Client: My target is a cupin type-2 domain-containing protein from Eubacteriales: MEIVNFLRQPAQIESVHGGEGLCRNCRVLGPESFDTPVRFLYYTVLPSGASFGEHTHGDDNEVYLVLEGSGLYSMNGEAASVEAGDVLINKPFAFHFLKNTGDSEMRVLVFEVYNR

My starting design is an antibody Fv: VH: EVKLHQSGAELVNPGASVKISCKAPGYTFTSYNMEWVKQRPGHGLEWIGEIIPRNGRTNYNEKFKDKATFTADTSSNTAYMQLSSLTSDDSAVYYCAKGAGFYWGQGTTVTVSS VL: DIELTQSPSSMYASLGERVTITCKASQDISGVLNWFQQKPGKSPKTLIYHTNRLKDGVPSRFSGSGSGQDYSLIISSLEFEDMGIYYCLQYYSRPLTFGGGTKLELK

Predicted complex (target, then binder):
Amino acid sequence: MEIVNFLRQPAQIESVHGGEGLCRNCRVLGPESFDTPVRFLYYTVLPSGASFGEHTHGDDNEVYLVLEGSGLYSMNGEAASVEAGDVLINKPFAFHFLKNTGDSEMRVLVFEVYNR
Amino acid sequence: EVKLHQSGAELVNPGASVKISCKAPGYTFTSYNMEWVKQRPGHGLEWIGEIIPRNGRTNYNEKFKDKATFTADTSSNTAYMQLSSLTSDDSAVYYCAKGAGFYWGQGTTVTVSS
Amino acid sequence: DIELTQSPSSMYASLGERVTITCKASQDISGVLNWFQQKPGKSPKTLIYHTNRLKDGVPSRFSGSGSGQDYSLIISSLEFEDMGIYYCLQYYSRPLTFGGGTKLELK
């Protein structure tokens, strides 16, 4: 049994995918924690105006779970406004980005699943 | 296939209201913002505002906040824009557009007569 | 509000010519800019999203570039069907704003 509290894990202060601003980026679990094709689980805190830079995925799904805050999300050029409770599914080979457009921190869980 | 279909042309009297519909089948209606855009000859494209069908929230261009009202019906995948207190300046083609203009409706011509 | 200034407002070009249309933002928009083509009597059609990403089905002669405040749409070899008006749009912040348009006519 592995139990991890992502609120208590150390975070790196870094740019995510070359995006705007510096985010608190915590690698909560890596592939070593999974017996199935889950690549990682991250907890990322985006200050106001910060973003995950635009990038293209490989043959996987990447899922963002918005825990707090609001922002602008785009997948393959199609934009959506997102808020807490939204689940964002980045499709294989999709180009996407996420920006915190709110006045407070945006808190996101991120995980990625390989195609079997 | 994404295919935004707007309601037909309107000829209306000054001071009246009009409600334009935008039927949006072919994708998950609640996932994307629906934008509304005005086009007059010589004025290019103007963003009126948007609705987020997932939660009903709206963002209006300040220029249009007293002119336009957005609603969405998630059971019929249809967005609506009501224009009120019409004047000749409101005569234009109005578009709905999905996801920052990635797909556009065919346009609805509104003509305000005397 | 973020202003987008397109240049030129209109132009004539010959078939096979390389055409460049520019869009300058009043502030840094971090590449969050799309390009559209509109033919007479038709709705706008997306060509390029997020600065330089070609929408599926758009001919490869279209490309985009830029960063910060300065963006360009490029047609590498003009074809007859490319006549129309071209617009840029920023969706970096609300309100969304369009450039004034560039009318492209064949010589």
């Amino acid at each position: 049994m592995e139990i991890v509290n992502f609120l208590r894990q150390p975070a790196q202060i870094e740019s995510v995918h070359g995006g705007e601003g510096l985010c608190r980026n915590c690698r909560v679990l890596g592939p070593e924690s999974f017996d199935t094709p889950v690549r990682f689980l991250y907890y990322t805190v985006l200050p106001s105006g910060a973003s995950f830079g635009e990038h293209t995925h490989g043959d996987d799904n990447e899922v963002y779970l918005v825990l707090e805050g609001s922002g602008l999300y785009s997948m393959n050029g199609e934009a959506a406004s997102v808020e807490a409770g939204d689940v964002l599914i980045n499709k294989p080979f999709a180009f996407h980005f996420l920006k915190n457009t709110g006045d407070s921190e945006m808190r996101v869980l991120v995980f990625e699943v390989y195609n079997r | 296939e994404v295919k935004l279909h707007q309601s037909g042309a309107e000829l209306v009297n000054p001071g009246a209201s009009v409600k334009i519909s935008c039927k949006a089948p072919g994708y998950t209606f609640t996932s994307y913002n629906m934008e509304w855009v005005k086009q007059r000859p010589g004025h290019g494209l103007e963003w009126i505002g948007e609705i987020i069908p997932r939660n009903g929230r709206t963002n209006y261009n300040e220029k249009f906040k007293d002119k336009a009202t957005f609603t969405a019906d998630t059971s019929s995948n249809t967005a609506y824009m009501q224009l009120s207190s019409l004047t000749s300046d409101d005569s234009a083609v109005y578009y709905c557009a999905k996801g920052a203009g990635f797909y556009w409706g065919q346009g609805t011509t509104v003509t305000v007569s005397s | 509000d973020i202003e987008l200034t397109q240049s030129p407002s209109s132009m004539y070009a010959s078939l096979g010519e390389r055409v460049t249309i520019t869009c300058k933002a009043s502030q840094d928009i971090s590449g969050v800019l799309n390009w559209f083509q509109q033919k007479p009597g038709k709705s706008p059609k997306t060509l390029i999203y997020h600065t330089n990403r070609l929408k599926d089905g758009v001919p490869s002669r279209f490309s985009g570039s830029g960063s910060g405040q300065d963006y360009s749409l490029i047609i590498s070899s003009l074809e007859f069907e490319d006549m129309g008006i071209y617009y840029c749009l920023q969706y970096y912040s609300r309100p969304l704003t369009f450039g004034g348009g560039t009318k492209l006519e064949l010589k």

How does it sit?

Consultant: Every structure and binding outcome here is a computed prediction, with no assay behind it. Binder residues carry HC or LC, for heavy or light chain, and the rest are the target's. Numbering runs sequentially along each chain.

The Fv covers a surface made mostly of strands and rich in acidic residues. HC R54, HC R57 and HC K98 form salt bridges with D86, E83 and E78, respectively, while HC N33 hydrogen-bonds to S81. LC aromatics rest against F95 and F97.

Client: What is the expected outcome of swapping R to I at HC position 54 and Y to P at LC position 92?

Consultant: Probably greatly diminished binding. HC R54 pairs with D86 and hydrogen-bonds to the S81 backbone, while LC Y92 bonds to E20 and K99. Neither new side chain can make those bonds. The candidate has no reliable pose, and either swap could be responsible.

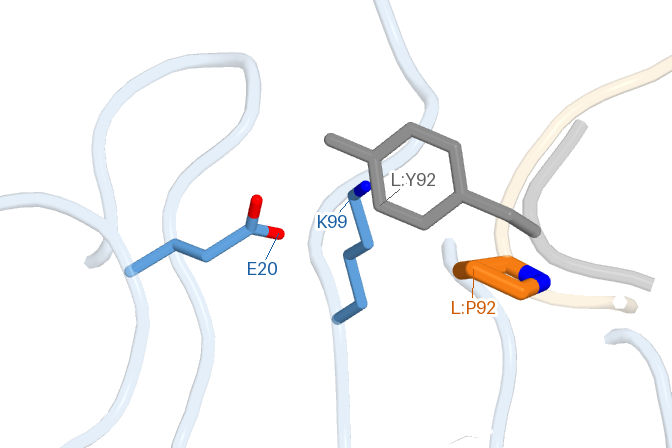
Y to P at LC position 92 near E20 and K99, with the old side chain gray, the new one orange and target residues blue. These views use one predicted model apiece and draw its polar contacts as dashes; a bond that most other predictions lack is treated as absent in the text.

Client: Will G to D at HC position 99 and Y to G at LC position 49 let the binder engage more strongly?

Consultant: No, far less strongly, by prediction. HC G99 grazes G77, E78 and A79, so aspartate may crowd that spot and repel E78. Glycine removes the LC Y49 ring that lies against N76, G77 and F95. The candidate cannot be placed with confidence.

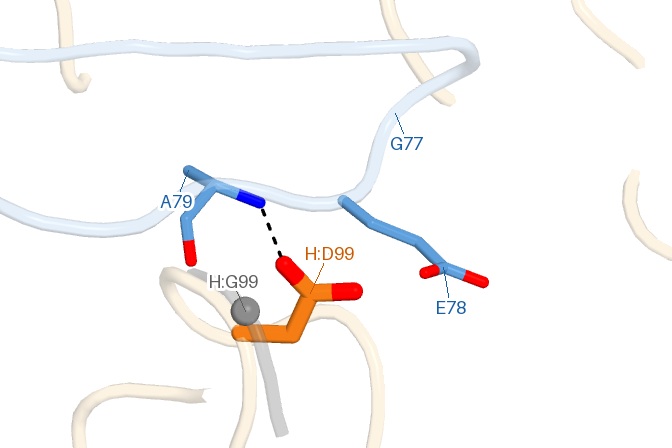
G to D at HC position 99, near G77, E78 and A79.

Client: If the baseline acquires S to N at HC position 31 and R to N at HC position 54, which way does binding move?

Consultant: Sharply downward, most likely. HC S31 only brushes A80, whereas HC R54 holds D86 with a charge and reach that asparagine lacks. I suspect the lost arginine, but the swaps come together and the new pose is uncertain.

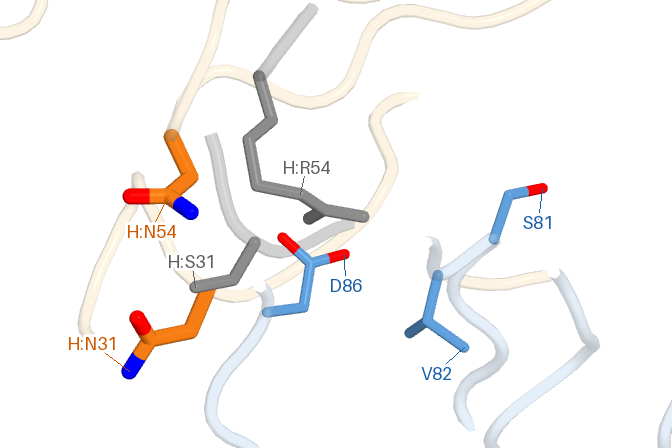
R to N at HC position 54 and S to N at HC position 31, with S81, V82 and D86.

Client: Does binding survive I to Q at HC position 52 and Y to I at LC position 91 intact?

Consultant: No, it is predicted to weaken greatly. HC I52 rests on S81, and LC Y91 on A79 and F97. Glutamine adds polarity, and isoleucine replaces a flat ring with a shorter, branched group. Either could disturb packing, though no dependable pose shows how.

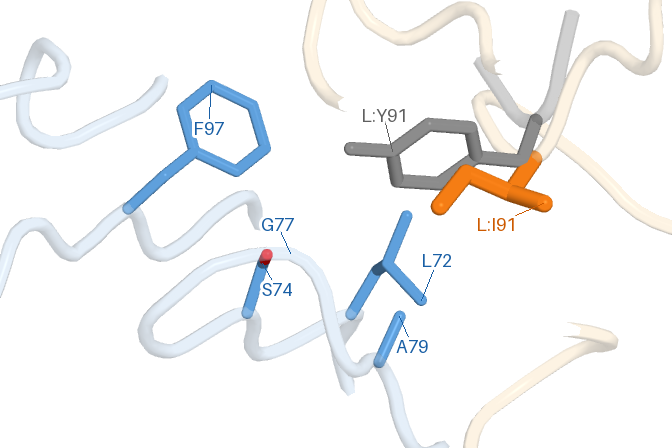
Y to I at LC position 91, with L72, A79 and F97.

Client: Can you tell me whether A to F at HC position 100 and V to I at LC position 32 improve or worsen binding?

Consultant: They improve predicted binding, and both enter the baseline. HC A100 hardly reaches A79, but phenylalanine lies against L72, A79 and A80. LC position 32 trades F97 for L72 and K99. Fuller coverage of the hydrophobic patch around L72 plausibly helps, though neither swap can claim sole credit.

Elsewhere, LC Y91 reaches L72, LC R53 pairs with E54 and LC R94 bonds to S81, while HC N33 and HC I52 lose some packing.

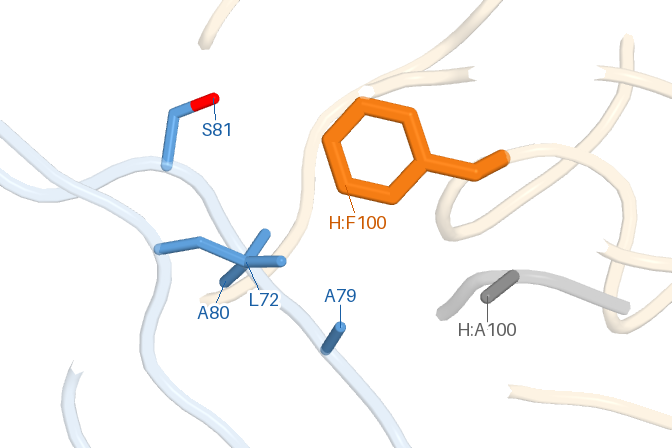
A to F at HC position 100, with L72, A79, A80 and S81.

Client: What is the net effect of I to T at HC position 52 and S to T at LC position 30?

Consultant: A net loss in modelled binding. LC T30 turns glancing contacts into packing on E20 and a hydrogen bond to K99. However, LC I32 loses K99, and HC position 52 gives up its light touch on S81. The added bond apparently does not cover the costs.

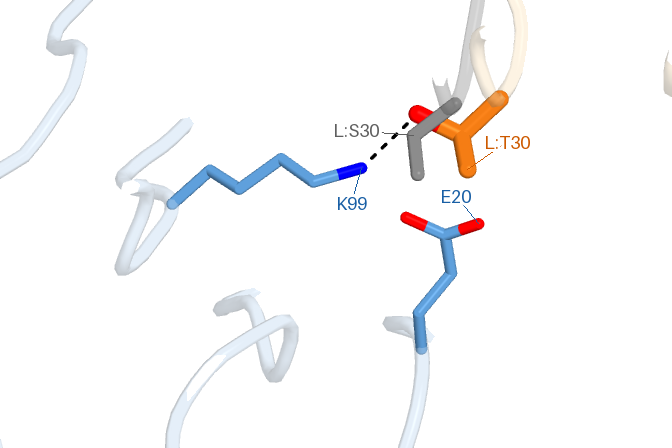
S to T at LC position 30, beside E20 and K99.

Client: What should I expect from R to K at LC position 53 and Y to L at LC position 92?

Consultant: Probably improved binding, so both swaps carry forward. Lysine keeps the positive charge and the salt bridge to E54, and leucine lies against K99 as tyrosine does. With the same partners before and after, the contacts do not explain the gain.

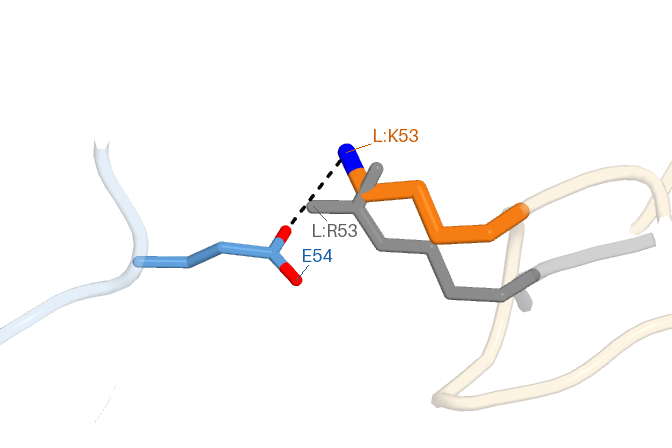
R to K at LC position 53, beside E54.

Client: Will R to K at HC position 54 and I to V at LC position 32 strengthen engagement?

Consultant: No, it is computed to be far weaker. HC K54 still pairs with D86, but loses arginine's packing there and its bond to the S81 backbone. The smaller LC V32 keeps L72 but loses F97, which isoleucine touches in this baseline. Charge alone may be insufficient at HC position 54, although the LC swap could also contribute.

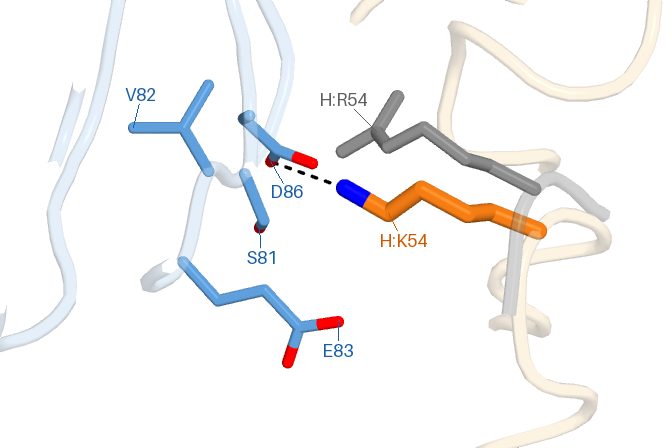
R to K at HC position 54, with S81, V82, E83 and D86.

Client: Suppose the baseline takes Y to R at HC position 32 and I to S at HC position 52. Where does binding go?

Consultant: Downward, most likely. HC R32 keeps tyrosine's packing on E78 and adds a salt bridge, and HC Y103 gains a bond there. But HC K98 loses its own E78 bridge, HC N33 loses both bonds to S81, and HC S52 makes no steady contact. The new bridge seems merely to displace an existing one, while the hold on S81 suffers.

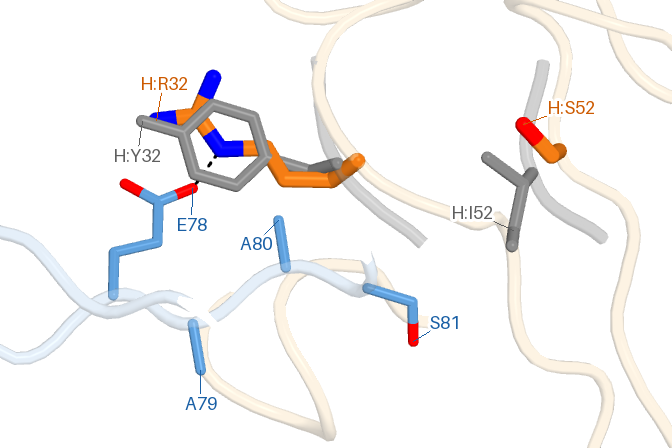
Y to R at HC position 32 and I to S at HC position 52, with E78, A79, A80 and S81.

Client: Does binding hold up under S to I at HC position 31 and Y to V at LC position 91?

Consultant: No, it is expected to weaken. HC position 31 only skims A80 either way. LC Y91 sits against L72, which the shorter valine scarcely reaches, so lost hydrophobic packing is the likelier cause.

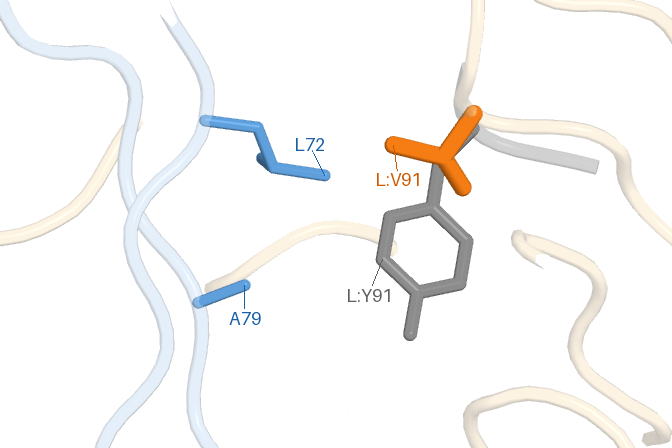
Y to V at LC position 91, near L72 and A79.

Client: Do F to G at HC position 102 and I to G at LC position 29 improve or worsen binding?

Consultant: They improve it in the prediction, and both join the baseline. HC F102 lies against G77 and E78, whereas glycine just grazes E78. LC position 29 has no steady target contact in either form. LC Y49 gains packing on E78, so removing the ring may make room for it, but the contacts explain this only partly.

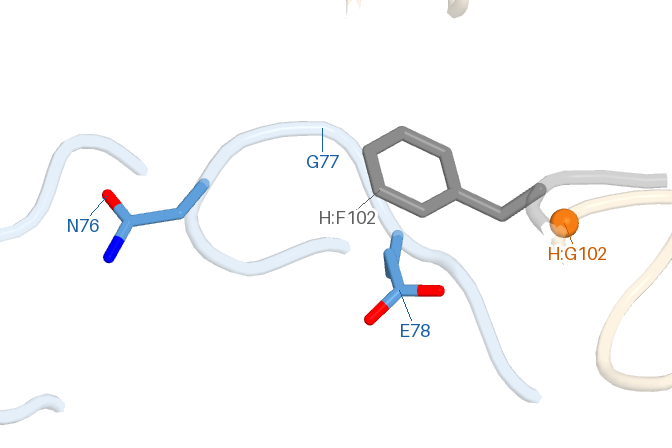
F to G at HC position 102, near N76, G77 and E78.

Client: What is the net effect of I to L at LC position 32 and Y to H at LC position 91?

Consultant: A large net loss in predicted binding. Both positions keep L72, and LC L32 adds F97. HC Y32 gains a bond to E78, and LC Y49 shifts its packing from E78 to N76. Meanwhile, HC F100 loses A80 and LC K53 loses F95. Altered shapes around L72 may unsettle the wider fit, though these mixed changes hardly account for so large a drop.

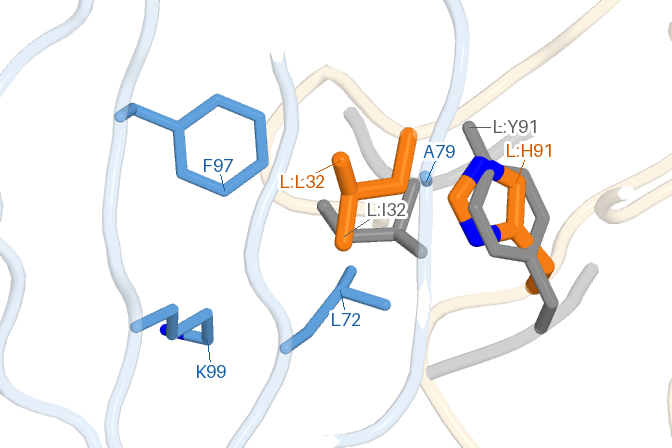
I to L at LC position 32 and Y to H at LC position 91, with L72, A79, F97 and K99.

Client: What outcome is expected for N to Y at HC position 33 and Y to N at LC position 49?

Consultant: Probably much diminished binding. HC N33 bonds to both the backbone and side chain of S81, where tyrosine may be too bulky. LC Y49 covers G77 and bonds to E78, which asparagine may be too short to do. No trustworthy pose emerges to confirm either idea.

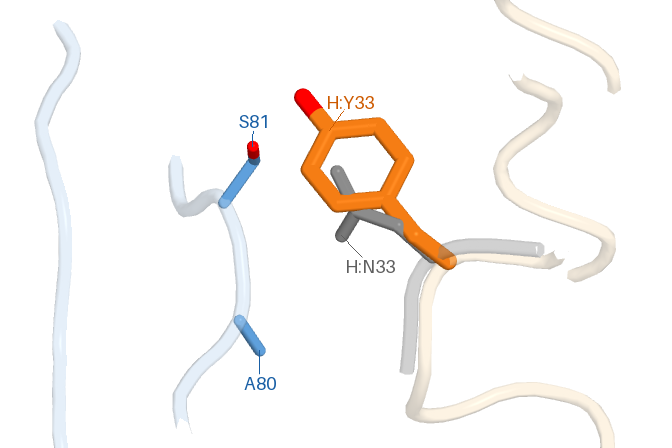
N to Y at HC position 33, laid onto the baseline's pose, near A80 and S81.

Client: Will I to E at HC position 52 and G to D at HC position 99 make the binder hold more strongly?

Consultant: No, far less strongly, as modelled. The baseline residues lightly touch S81 and A79, respectively, and the candidate's placement is unresolved. Both swaps add negative charge near a strand bearing E78 and E83, so repulsion is a reasonable inference.

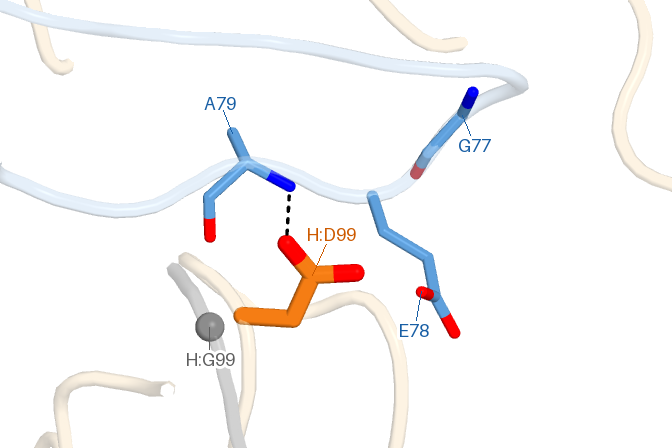
G to D at HC position 99, with G77, E78 and A79.

Client: If the baseline acquires G to S at HC position 99 and Y to L at LC position 49, which way does binding move?

Consultant: Probably nowhere, so the baseline stays. HC S99 turns a faint contact with A79 into a hydrogen bond to its backbone. LC L49 keeps G77 but loses tyrosine's packing and bond to E78. The gain and loss may cancel.

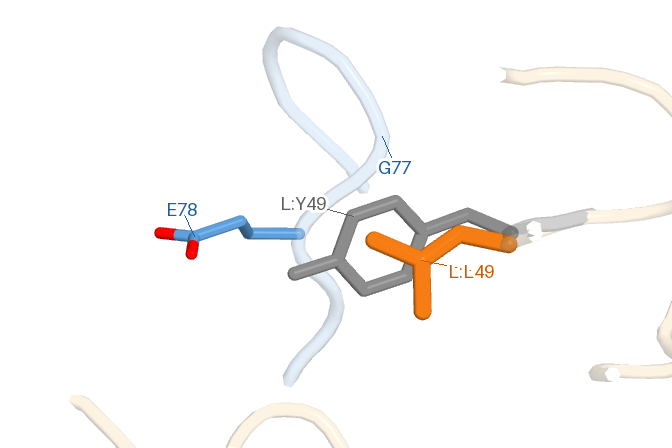
Y to L at LC position 49, beside G77 and E78.

Client: Which design comes out best overall?

Consultant: This one: VH: EVKLHQSGAELVNPGASVKISCKAPGYTFTSYNMEWVKQRPGHGLEWIGEIIPRNGRTNYNEKFKDKATFTADTSSNTAYMQLSSLTSDDSAVYYCAKGFGGYWGQGTTVTVSS VL: DIELTQSPSSMYASLGERVTITCKASQDGSGILNWFQQKPGKSPKTLIYHTNKLKDGVPSRFSGSGSGQDYSLIISSLEFEDMGIYYCLQYLSRPLTFGGGTKLELK

Its HC carries A to F at position 100 and F to G at position 102. Its LC carries I to G at position 29, V to I at position 32, R to K at position 53 and Y to L at position 92. It is predicted to bind far better than the start, with a confidently modelled interface.

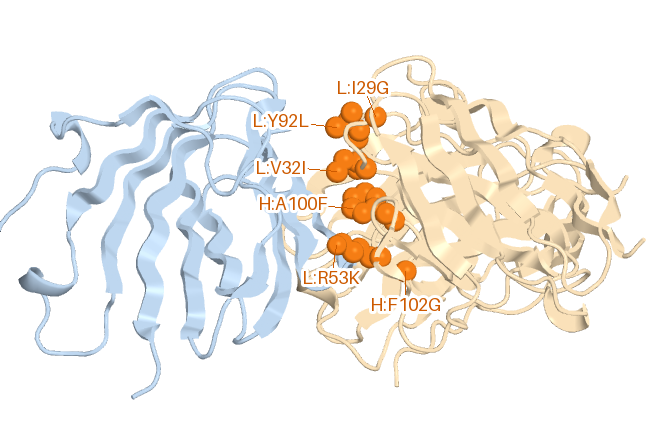
The final complex, with the target pale blue, the binder pale orange and side chains that differ from the start as orange spheres.

Client: So what does this target want from a binder?

Consultant: The predictions favor positive side chains facing its acids: HC R54 at D86, HC R57 at E83, HC K98 at E78 and LC K53 at E54. They favor hydrophobic cover over L72 from HC F100, LC I32 and LC Y91, with LC L92 against K99. Compact, polar HC N33 suits S81, and LC Y49 suits G77 and E78, alongside small, neutral residues at HC positions 99 and 102.

They disfavor acids at HC positions 52 and 99, replacing HC R54 or LC Y91, and gaining a polar bond at the expense of existing contacts. Because the swaps come in pairs, each single-position preference remains an inference.